# Substitutions in a minibinder against a Pseudomonas DUF551 protein

The target is a DUF551 domain-containing protein from Pseudomonas.

Target sequence: MNDKVREEFIEAFVKQFGFGRMAASSNPDAAGMLVCAEWAWFASRETLASHGWQSMETCPQHTEVLFYRSDAGVFSGMITDADHFMSDKERDECSGTEQEMFDLDAFGFGDWGVCRCDGSERPTHWMPLPAEPEVKS

Starting minibinder: GEITEAEFKARVRAIMARLGFRERQRAPDLILLHQGVIRGRAEAAEKLARIVEGNPEARALLPLLDSPDASEQREAIIRIVEIYAEDPESFPF

The predicted pose of the binder on its target:
């Protein structure tokens, strides 16, 4: 365990529960609580790290996310549909076969537009965009 | 002259706007594979080589993707996308 990270946890624990740092290490009940809380804290952080990237089955539609492809790496985009990237004229000009292709999900790739995923190189994983940094005036 | 990232995007979008529906759906893959090459991903380089193998003009542009000059890389990608727009059948995605 990283000593810096563990020290931050201990400070938060003693602040939350009102123990002195000396008392937390010498009091059997506080020590037991600290062991359990530390385990839960690291287990939760490890779970979040391992669940940051999800398989495409859970990817929300019409929501900007991060995608991953082994050939391209990480890039932003969204799952969308024909209503979001085709004009009414383009849609009216589609053949029946082309319309069936548009009933499948399509991928937006940031500034590059939308790509159909019917046999094309699909992203394999996604995750939510990270939170924007907090900016103070 | 020098091709900025903004000029690169504008030129690629202009080519894509002239593409038919099916071809427009594949142009982003070319751009993403170029991104992978810049990021040092061997899988991207292998896929690009296979995709352009049947088009001698596009194949001749592959070495420029290793250029340390970002403008030279961008010009090569723009030209590959143009060749795709002119002859999509030679790119076996």
């Amino acid at each position: 365990m990283n000593d810096k990270v563990r020290e931050e946890f201990i400070e938060a624990f003693v602040k939350q529960f009102g123990f002195g740092r000396m008392a937390a290490s010498s009091n059997p009940d506080a020590a037991g609580m600290l062991v359990c809380a530390e385990w839960a804290w690291f287990a939760s952080r490890e779970t979040l790290a391992s669940h940051g990237w999800q398989s495409m089955e859970t990817c929300p539609q019409h929501t900007e996310v991060l995608f991953y492809r082994s050939d391209a790496g990480v890039f932003s985009g969204m799952i969308t549909d024909a209503d979001h990237f085709m004009s009414d004229k383009e849609r009216d000009e589609c053949s029946g076969t082309e319309q069936e292709m548009f009933d499948l999900d399509a991928f937006g790739f940031g500034d590059w537009g939308v790509c159909r995923c019917d046999g094309s190189e699909r992203p394999t994983h996604w995750m939510p965009l990270p939170a924007e940094p907090e900016v103070k005036s | 002259g020098e091709i900025t990232e903004a000029e690169f995007k504008a030129r690629v979008r202009a080519i894509m706007a002239r593409l038919g529906f099916r071809e427009r759906q594949r142009a982003p893959d070319l751009i993403l594979l170029h991104q992978g090459v810049i990021r040092g991903r061997a899988e991207a380089a292998e896929k690009l080589a296979r995709i352009v193998e049947g088009n001698p003009e596009a194949r001749a542009l592959l070495p420029l993707l290793d250029s340390p000059d970002a403008s030279e890389q961008r010009e090569a990608i723009i030209r590959i996308v143009e060749i795709y727009a002119e002859d999509p059948e030679s790119f076996p995605f």

All structures and effects on binding are a prediction model's estimates, and none has been measured.

## Helix 2 and the start of helix 3

Round 1 applies Q25E/E43Y to the starting design, the current parent, and predicted affinity falls. In binder helix 2, E25 adds a salt bridge to the existing packing against target R116. In helix 3, Y43 still lies against target D71 but loses the hydrogen bond and packing with S70. That loss may outweigh the new charge pair.

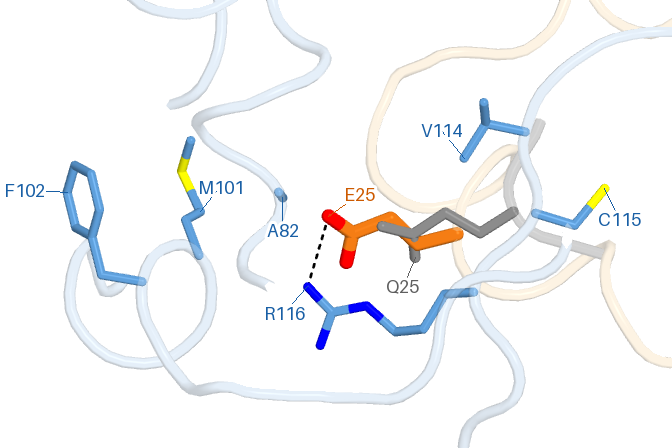
Q25E beside target V114, C115 and R116, with the old side chain gray, the new one orange and target residues blue. Only one of the repeated predictions is pictured each time, with dashes for its possible hydrogen bonds; the text counts only contacts that most of the models share.

In round 2, R26E/R41Q/E43D is predicted to be deleterious. Binder position 26 has no stable contact in either form. Q41, in the loop before helix 3, keeps the packing on target D71, A72 and G73 but loses arginine's hydrogen bond to the S70 backbone. The shorter D43 scarcely reaches the target, so both substitutions probably loosen the hold on this loop.

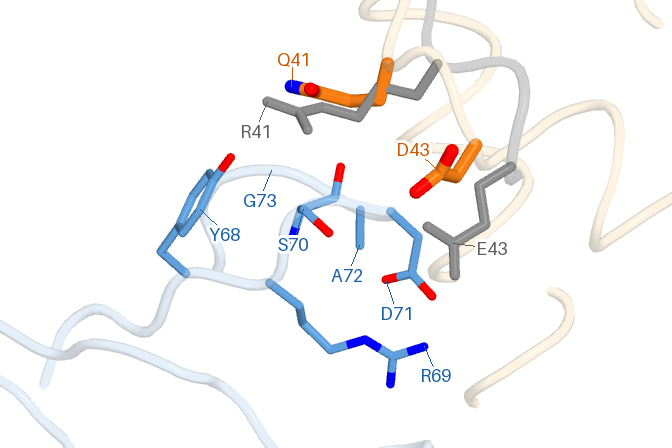
R41Q and E43D near target S70, D71, A72 and G73.

R24V/R39M, in round 3, is predicted to be severely damaging. The parent's R24 pairs with target E90, and its R39 hydrogen-bonds to the backbone of target A72 and V74. Neither hydrophobic replacement can make such bonds, a plausible reason why the variant cannot be placed reliably.

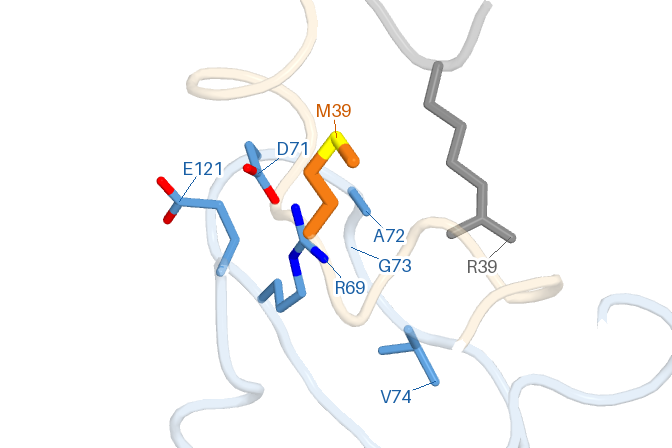
R39M near target A72, G73 and V74, with the variant laid onto the parent's pose.

Round 4 introduces F21L/R39E/K47R, and predicted affinity drops. L21, in helix 2, keeps the contact with target M86 and adds M101. R47, in helix 3, retains the salt bridges to target D71 and E121 but approaches the positive R69. The clearest loss is at binder E39, whose carboxylate cannot donate arginine's hydrogen bonds to the target backbone.

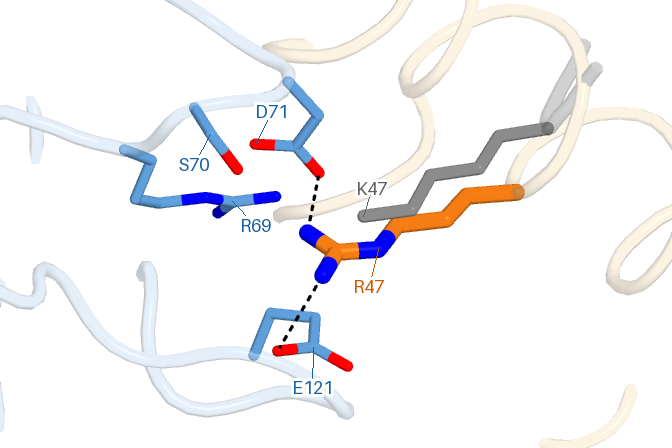
K47R among target R69, S70, D71 and E121.

## Contacts around target W112, M86 and D71

For K9M/I31K/L32H in round 5, predicted affinity falls steeply. In the parent, K9 of helix 1 pairs with target D111, I31 rests on target W112, and L32 sits against target A72, F75 and F109. The variant has no dependable binding position, perhaps because it removes a charge pair while making a hydrophobic patch polar.

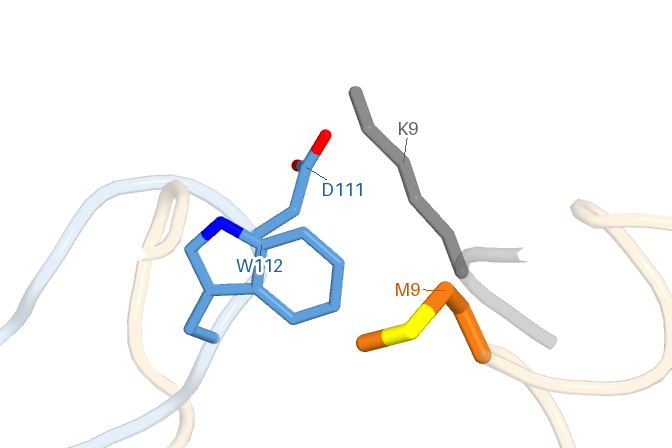
K9M near target D111 and W112, with the variant superposed on the parent's pose.

The round 6 set, F21Y/A44T/K47Q, is predicted to be damaging. Binder Y21 contacts target M86 as phenylalanine does, and T44 trades packing on target D71 for a hydrogen bond to its backbone. The uncharged Q47 gives up the salt bridges to target D71 and E121, which may be the main cost.

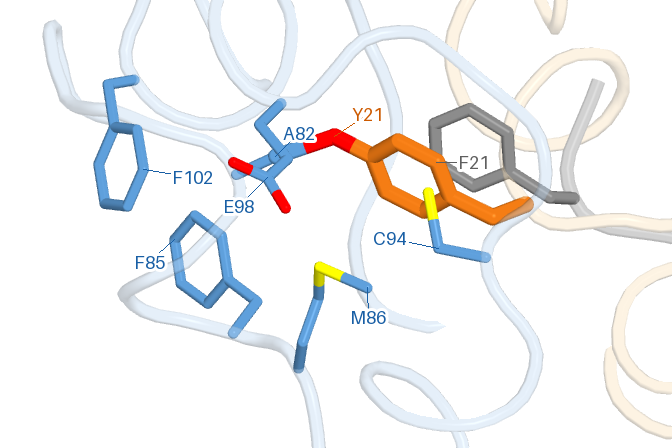
F21Y near target A82, F85, M86 and F102.

P28S/D29I/L33I is predicted to be neutral in round 7 and is not carried forward. Within helix 2, S28 keeps the contact with target F109, while I33 draws back from target D71. I29 exchanges a salt bridge with target R69 for packing on C115 and E121, and binder K47 loses its pairing with E121. The new packing may offset the lost charge pairs.

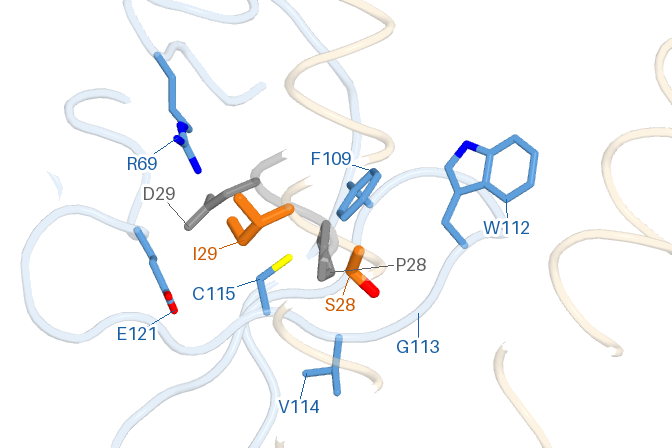
P28S and D29I near target R69, F109, C115 and E121.

## The middle of helix 2

Round 8 tests Q25R/L32K, which is predicted to be strongly deleterious. No reliable complex emerges, so the explanation rests on the parent's contacts. Binder R25 would put a positive charge beside target R116, and K32 would put another against the nonpolar A72, F75 and F109.

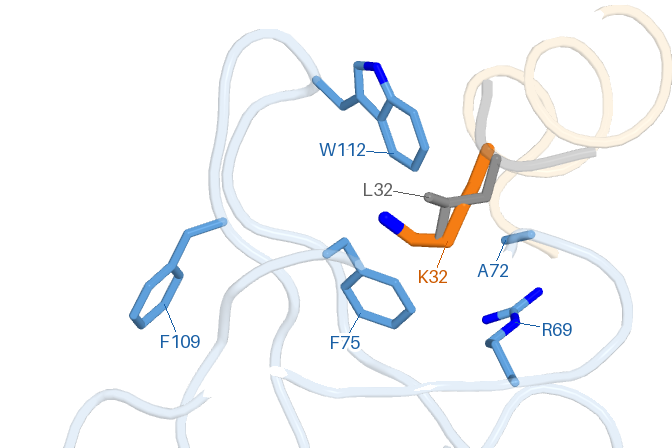
L32K near target R69, A72, F75 and F109.

With P28L/L32N in round 9, predicted affinity declines. Binder L28 shifts from target F109 to W112 and C115, and Q25 gains hydrogen bonds to the backbone of target V114 and R116. The small, polar N32, however, abandons all of leucine's packing, and binder R39 loses its bond to target V74. The gains apparently do not compensate.

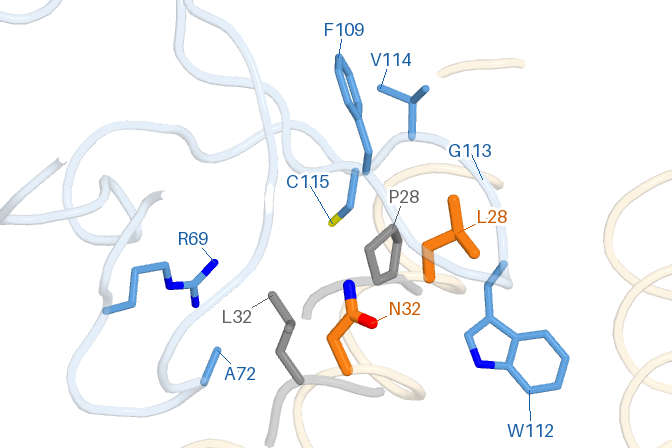
P28L and L32N near target A72, F109, W112 and C115.

Round 10 combines K9Q/L32R/E43R, and the predicted damage is severe. Together, the substitutions remove the charge that pairs with target D111, the leucine against F75 and the glutamate that bonds to S70. The variant's placement is too uncertain to show which loss matters most.

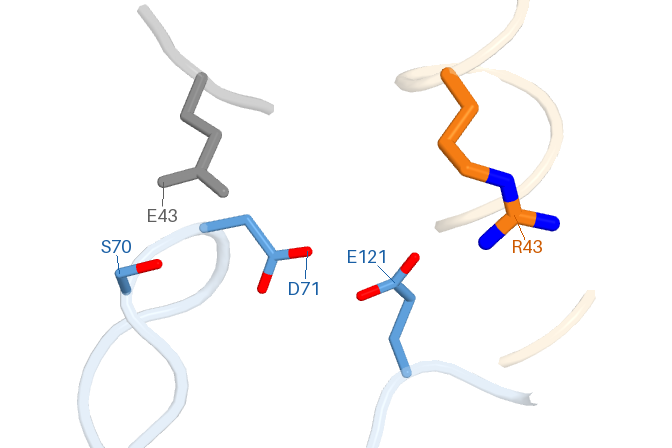
E43R near target S70, D71 and E121, with the variant overlaid on the parent's pose.

In round 11, F21V/Q25P/L32R lowers predicted affinity. Binder V21 no longer reaches target M86, and P25 only grazes target R116. R32 does find a place this time, lying on target F75 and bonding to the G108 backbone, but it loses A72 and F109. Thinner packing along helix 2 is the likely cause.

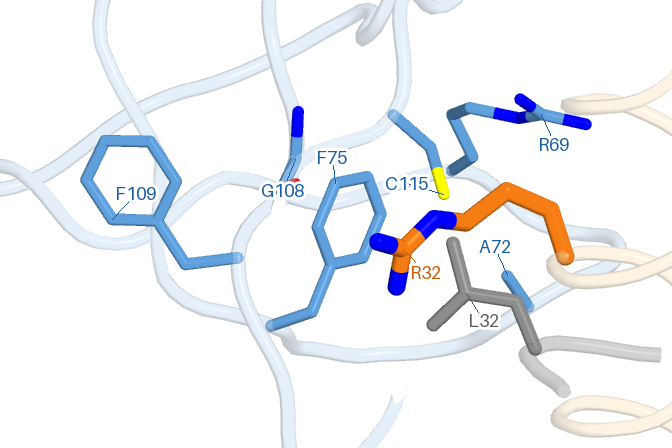
L32R near target A72, F75, G108 and F109.

## Flanking contacts and helix 1

F21L/E43Q/K47Q, in round 12, is predicted to be deleterious. Binder L21 contacts target M86 and E90. Q43 preserves the hydrogen bond to target S70, without the packing there, and removes a negative charge near D71. Q47 again forms no salt bridge, consistent with a need for positive charge beside target D71 and E121.

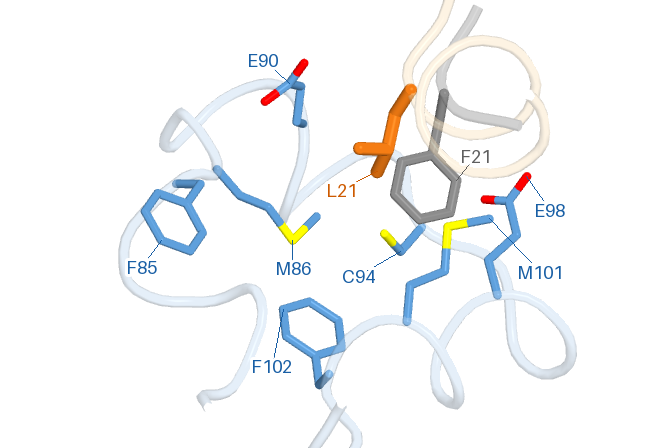
F21L near target F85, M86, E90 and M101.

Round 13 makes F8L/R13K in helix 1, which is predicted to be tolerated, and the parent stays. L8 lies on target W112 as phenylalanine does. K13 loses arginine's salt bridge and backbone hydrogen bond with target D111 and settles on W112, suggesting that those bonds are dispensable.

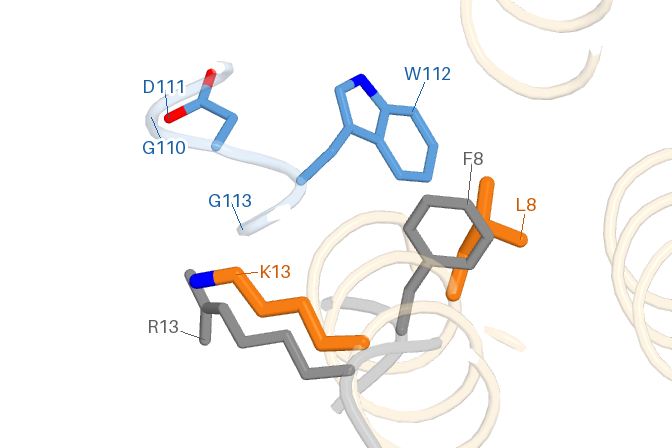
R13K and F8L beside target D111 and W112.

Predicted affinity is essentially unchanged by R13Q/I31M/L32M in round 14, and the set is not retained. Binder Q13 keeps the bond to the target D111 backbone without the salt bridge. M31 contacts target W112 and C115, while M32 contacts R69, A72 and F75. Unlike the polar replacements at 32, methionine preserves a nonpolar surface, which probably explains the tolerance.

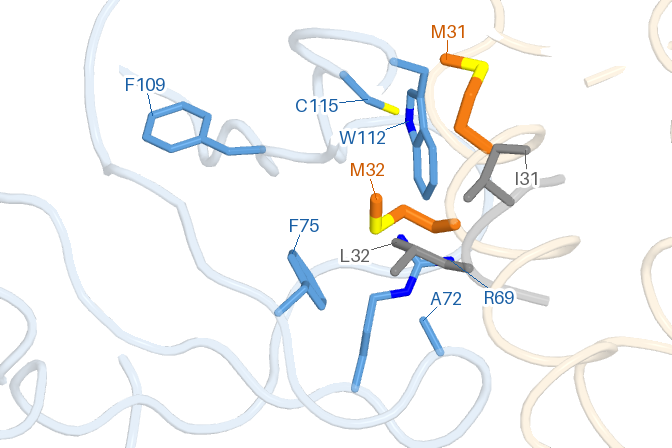
L32M and I31M near target R69, A72, F75, W112 and C115.

Round 15 brings R24K/K47L and a fall in predicted affinity. Binder K24 maintains the salt bridge with target E90. L47 still touches target D71 but cannot pair with it or with E121, and binder E43 loses its packing on target S70. The missing charge at 47 is the more evident explanation.

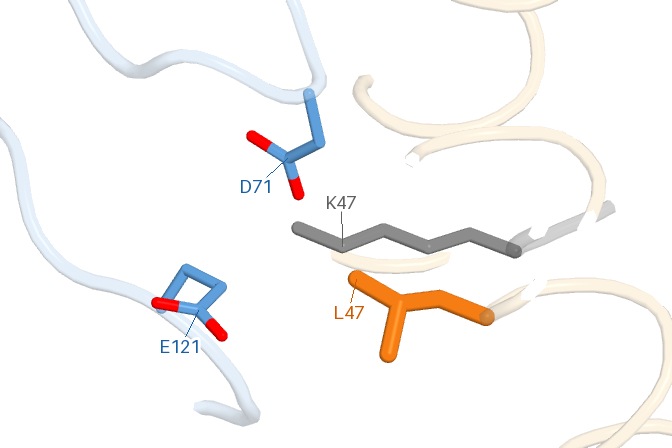
K47L beside target D71 and E121.

## The start of helix 2 and the target's acidic residues

Q25M/P28A, in round 16, is predicted to be beneficial and becomes the new parent. Binder M25 packs on target V114 and C115, where glutamine rests on R116. A28 leaves target F109 and only brushes W112 and V114. Nearby, binder F21 gains packing on target F85, and R24 gains a hydrogen bond to its backbone. A hydrophobic side chain at 25 and the removal of a helical proline may seat helix 2 better, though their contributions cannot be separated.

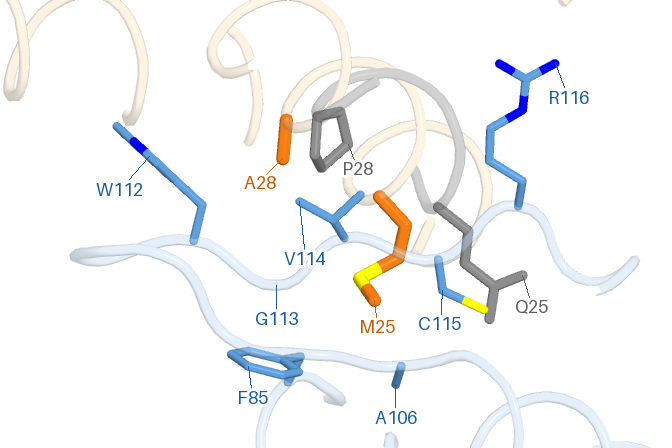
Q25M and P28A near target W112, V114, C115 and R116.

On this parent, round 17 tests F21M/R24M/K47R, and predicted affinity falls. Binder F21 covers target A82, F85, M86 and E90, whereas M21 touches only M86. M24 loses both the E90 salt bridge and the F85 hydrogen bond. R47 keeps its salt bridges and adds a bond to the target S120 backbone, so the cost probably lies in helix 2.

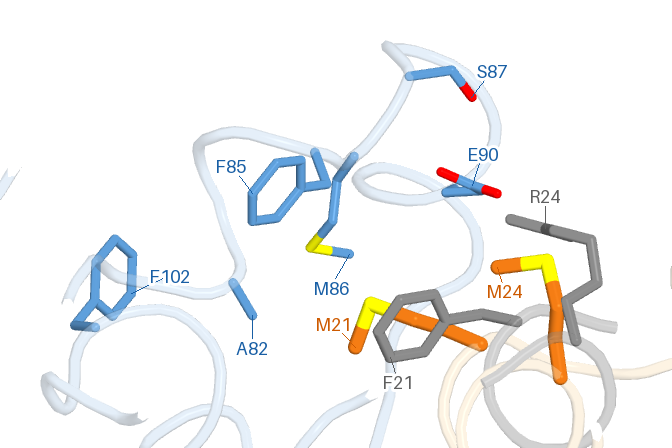
F21M and R24M near target A82, F85, M86 and E90.

In round 18, M16E/A44G/K47R is predicted to be advantageous and is adopted. Binder E16, in helix 1, largely loses methionine's packing on target W112, and G44 barely contacts target D71. R47 packs and pairs with target E121 but loses D71 and sits near the positive R69. Binder E43 no longer lies close to the like charge of D71, but that also happens in unfavorable rounds. The contacts do not clearly explain the gain, and no single substitution can be credited.

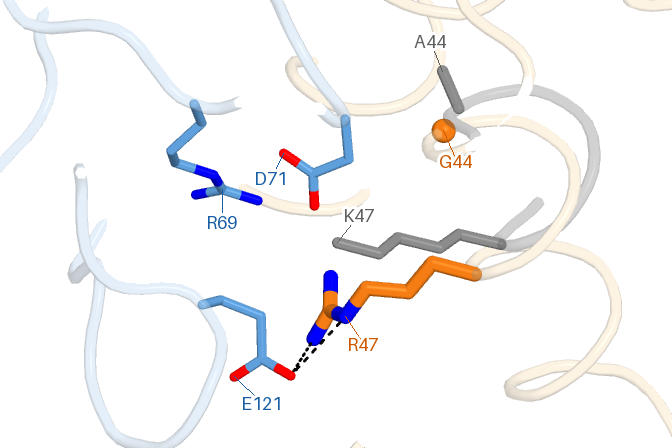
K47R and A44G near target R69, D71 and E121.

## The resulting interface

The best design carries M16E/Q25M/P28A/A44G/K47R. It is predicted to bind far better than the starting design, with a confidently modelled interface.

Final minibinder: GEITEAEFKARVRAIEARLGFRERMRAADLILLHQGVIRGRAEGAERLARIVEGNPEARALLPLLDSPDASEQREAIIRIVEIYAEDPESFPF

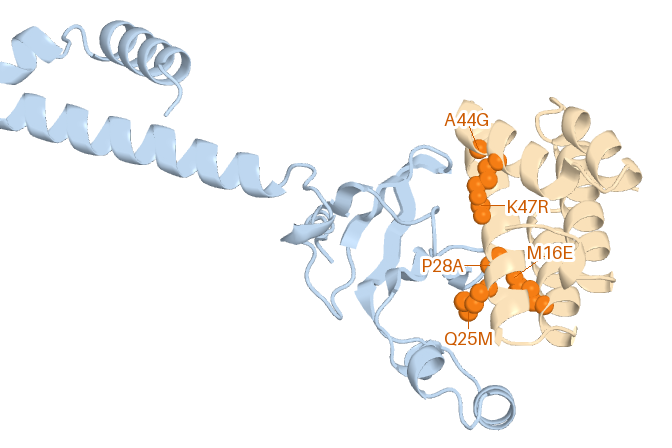
The whole final complex, with the target pale blue, the binder pale orange and side chains that differ from the start as orange spheres.

Because every round changes several residues, preferences at individual positions are inferences. The predictions favor a hydrophobic face on binder helix 2. F21 covers target A82, F85 and M86, and M25 lies on target F107, V114, C115 and R116, with the small A28 alongside. I31 and L32 meet target W112, and L32 also contacts A72 and F75. Methionine appears tolerated at 31 and 32.

Around this face, the predictions favor specific polar partners: binder R24 for target E90 and the F85 backbone, R39 for the V74 backbone, and R41 and E43 for the loop at S70. Lysine or arginine at binder position 47 suits target E121. Binder K9, R22 and D29 also pair with target D111, E100 and R69, although none is tested alone and the D29 pair seems replaceable. Binder positions 8 and 13 appear permissive.

The predictions argue most strongly against polar or charged side chains at binder position 32. Every variant that replaces F21, R24, R39 or E43, or leaves position 47 uncharged, also has lower predicted affinity.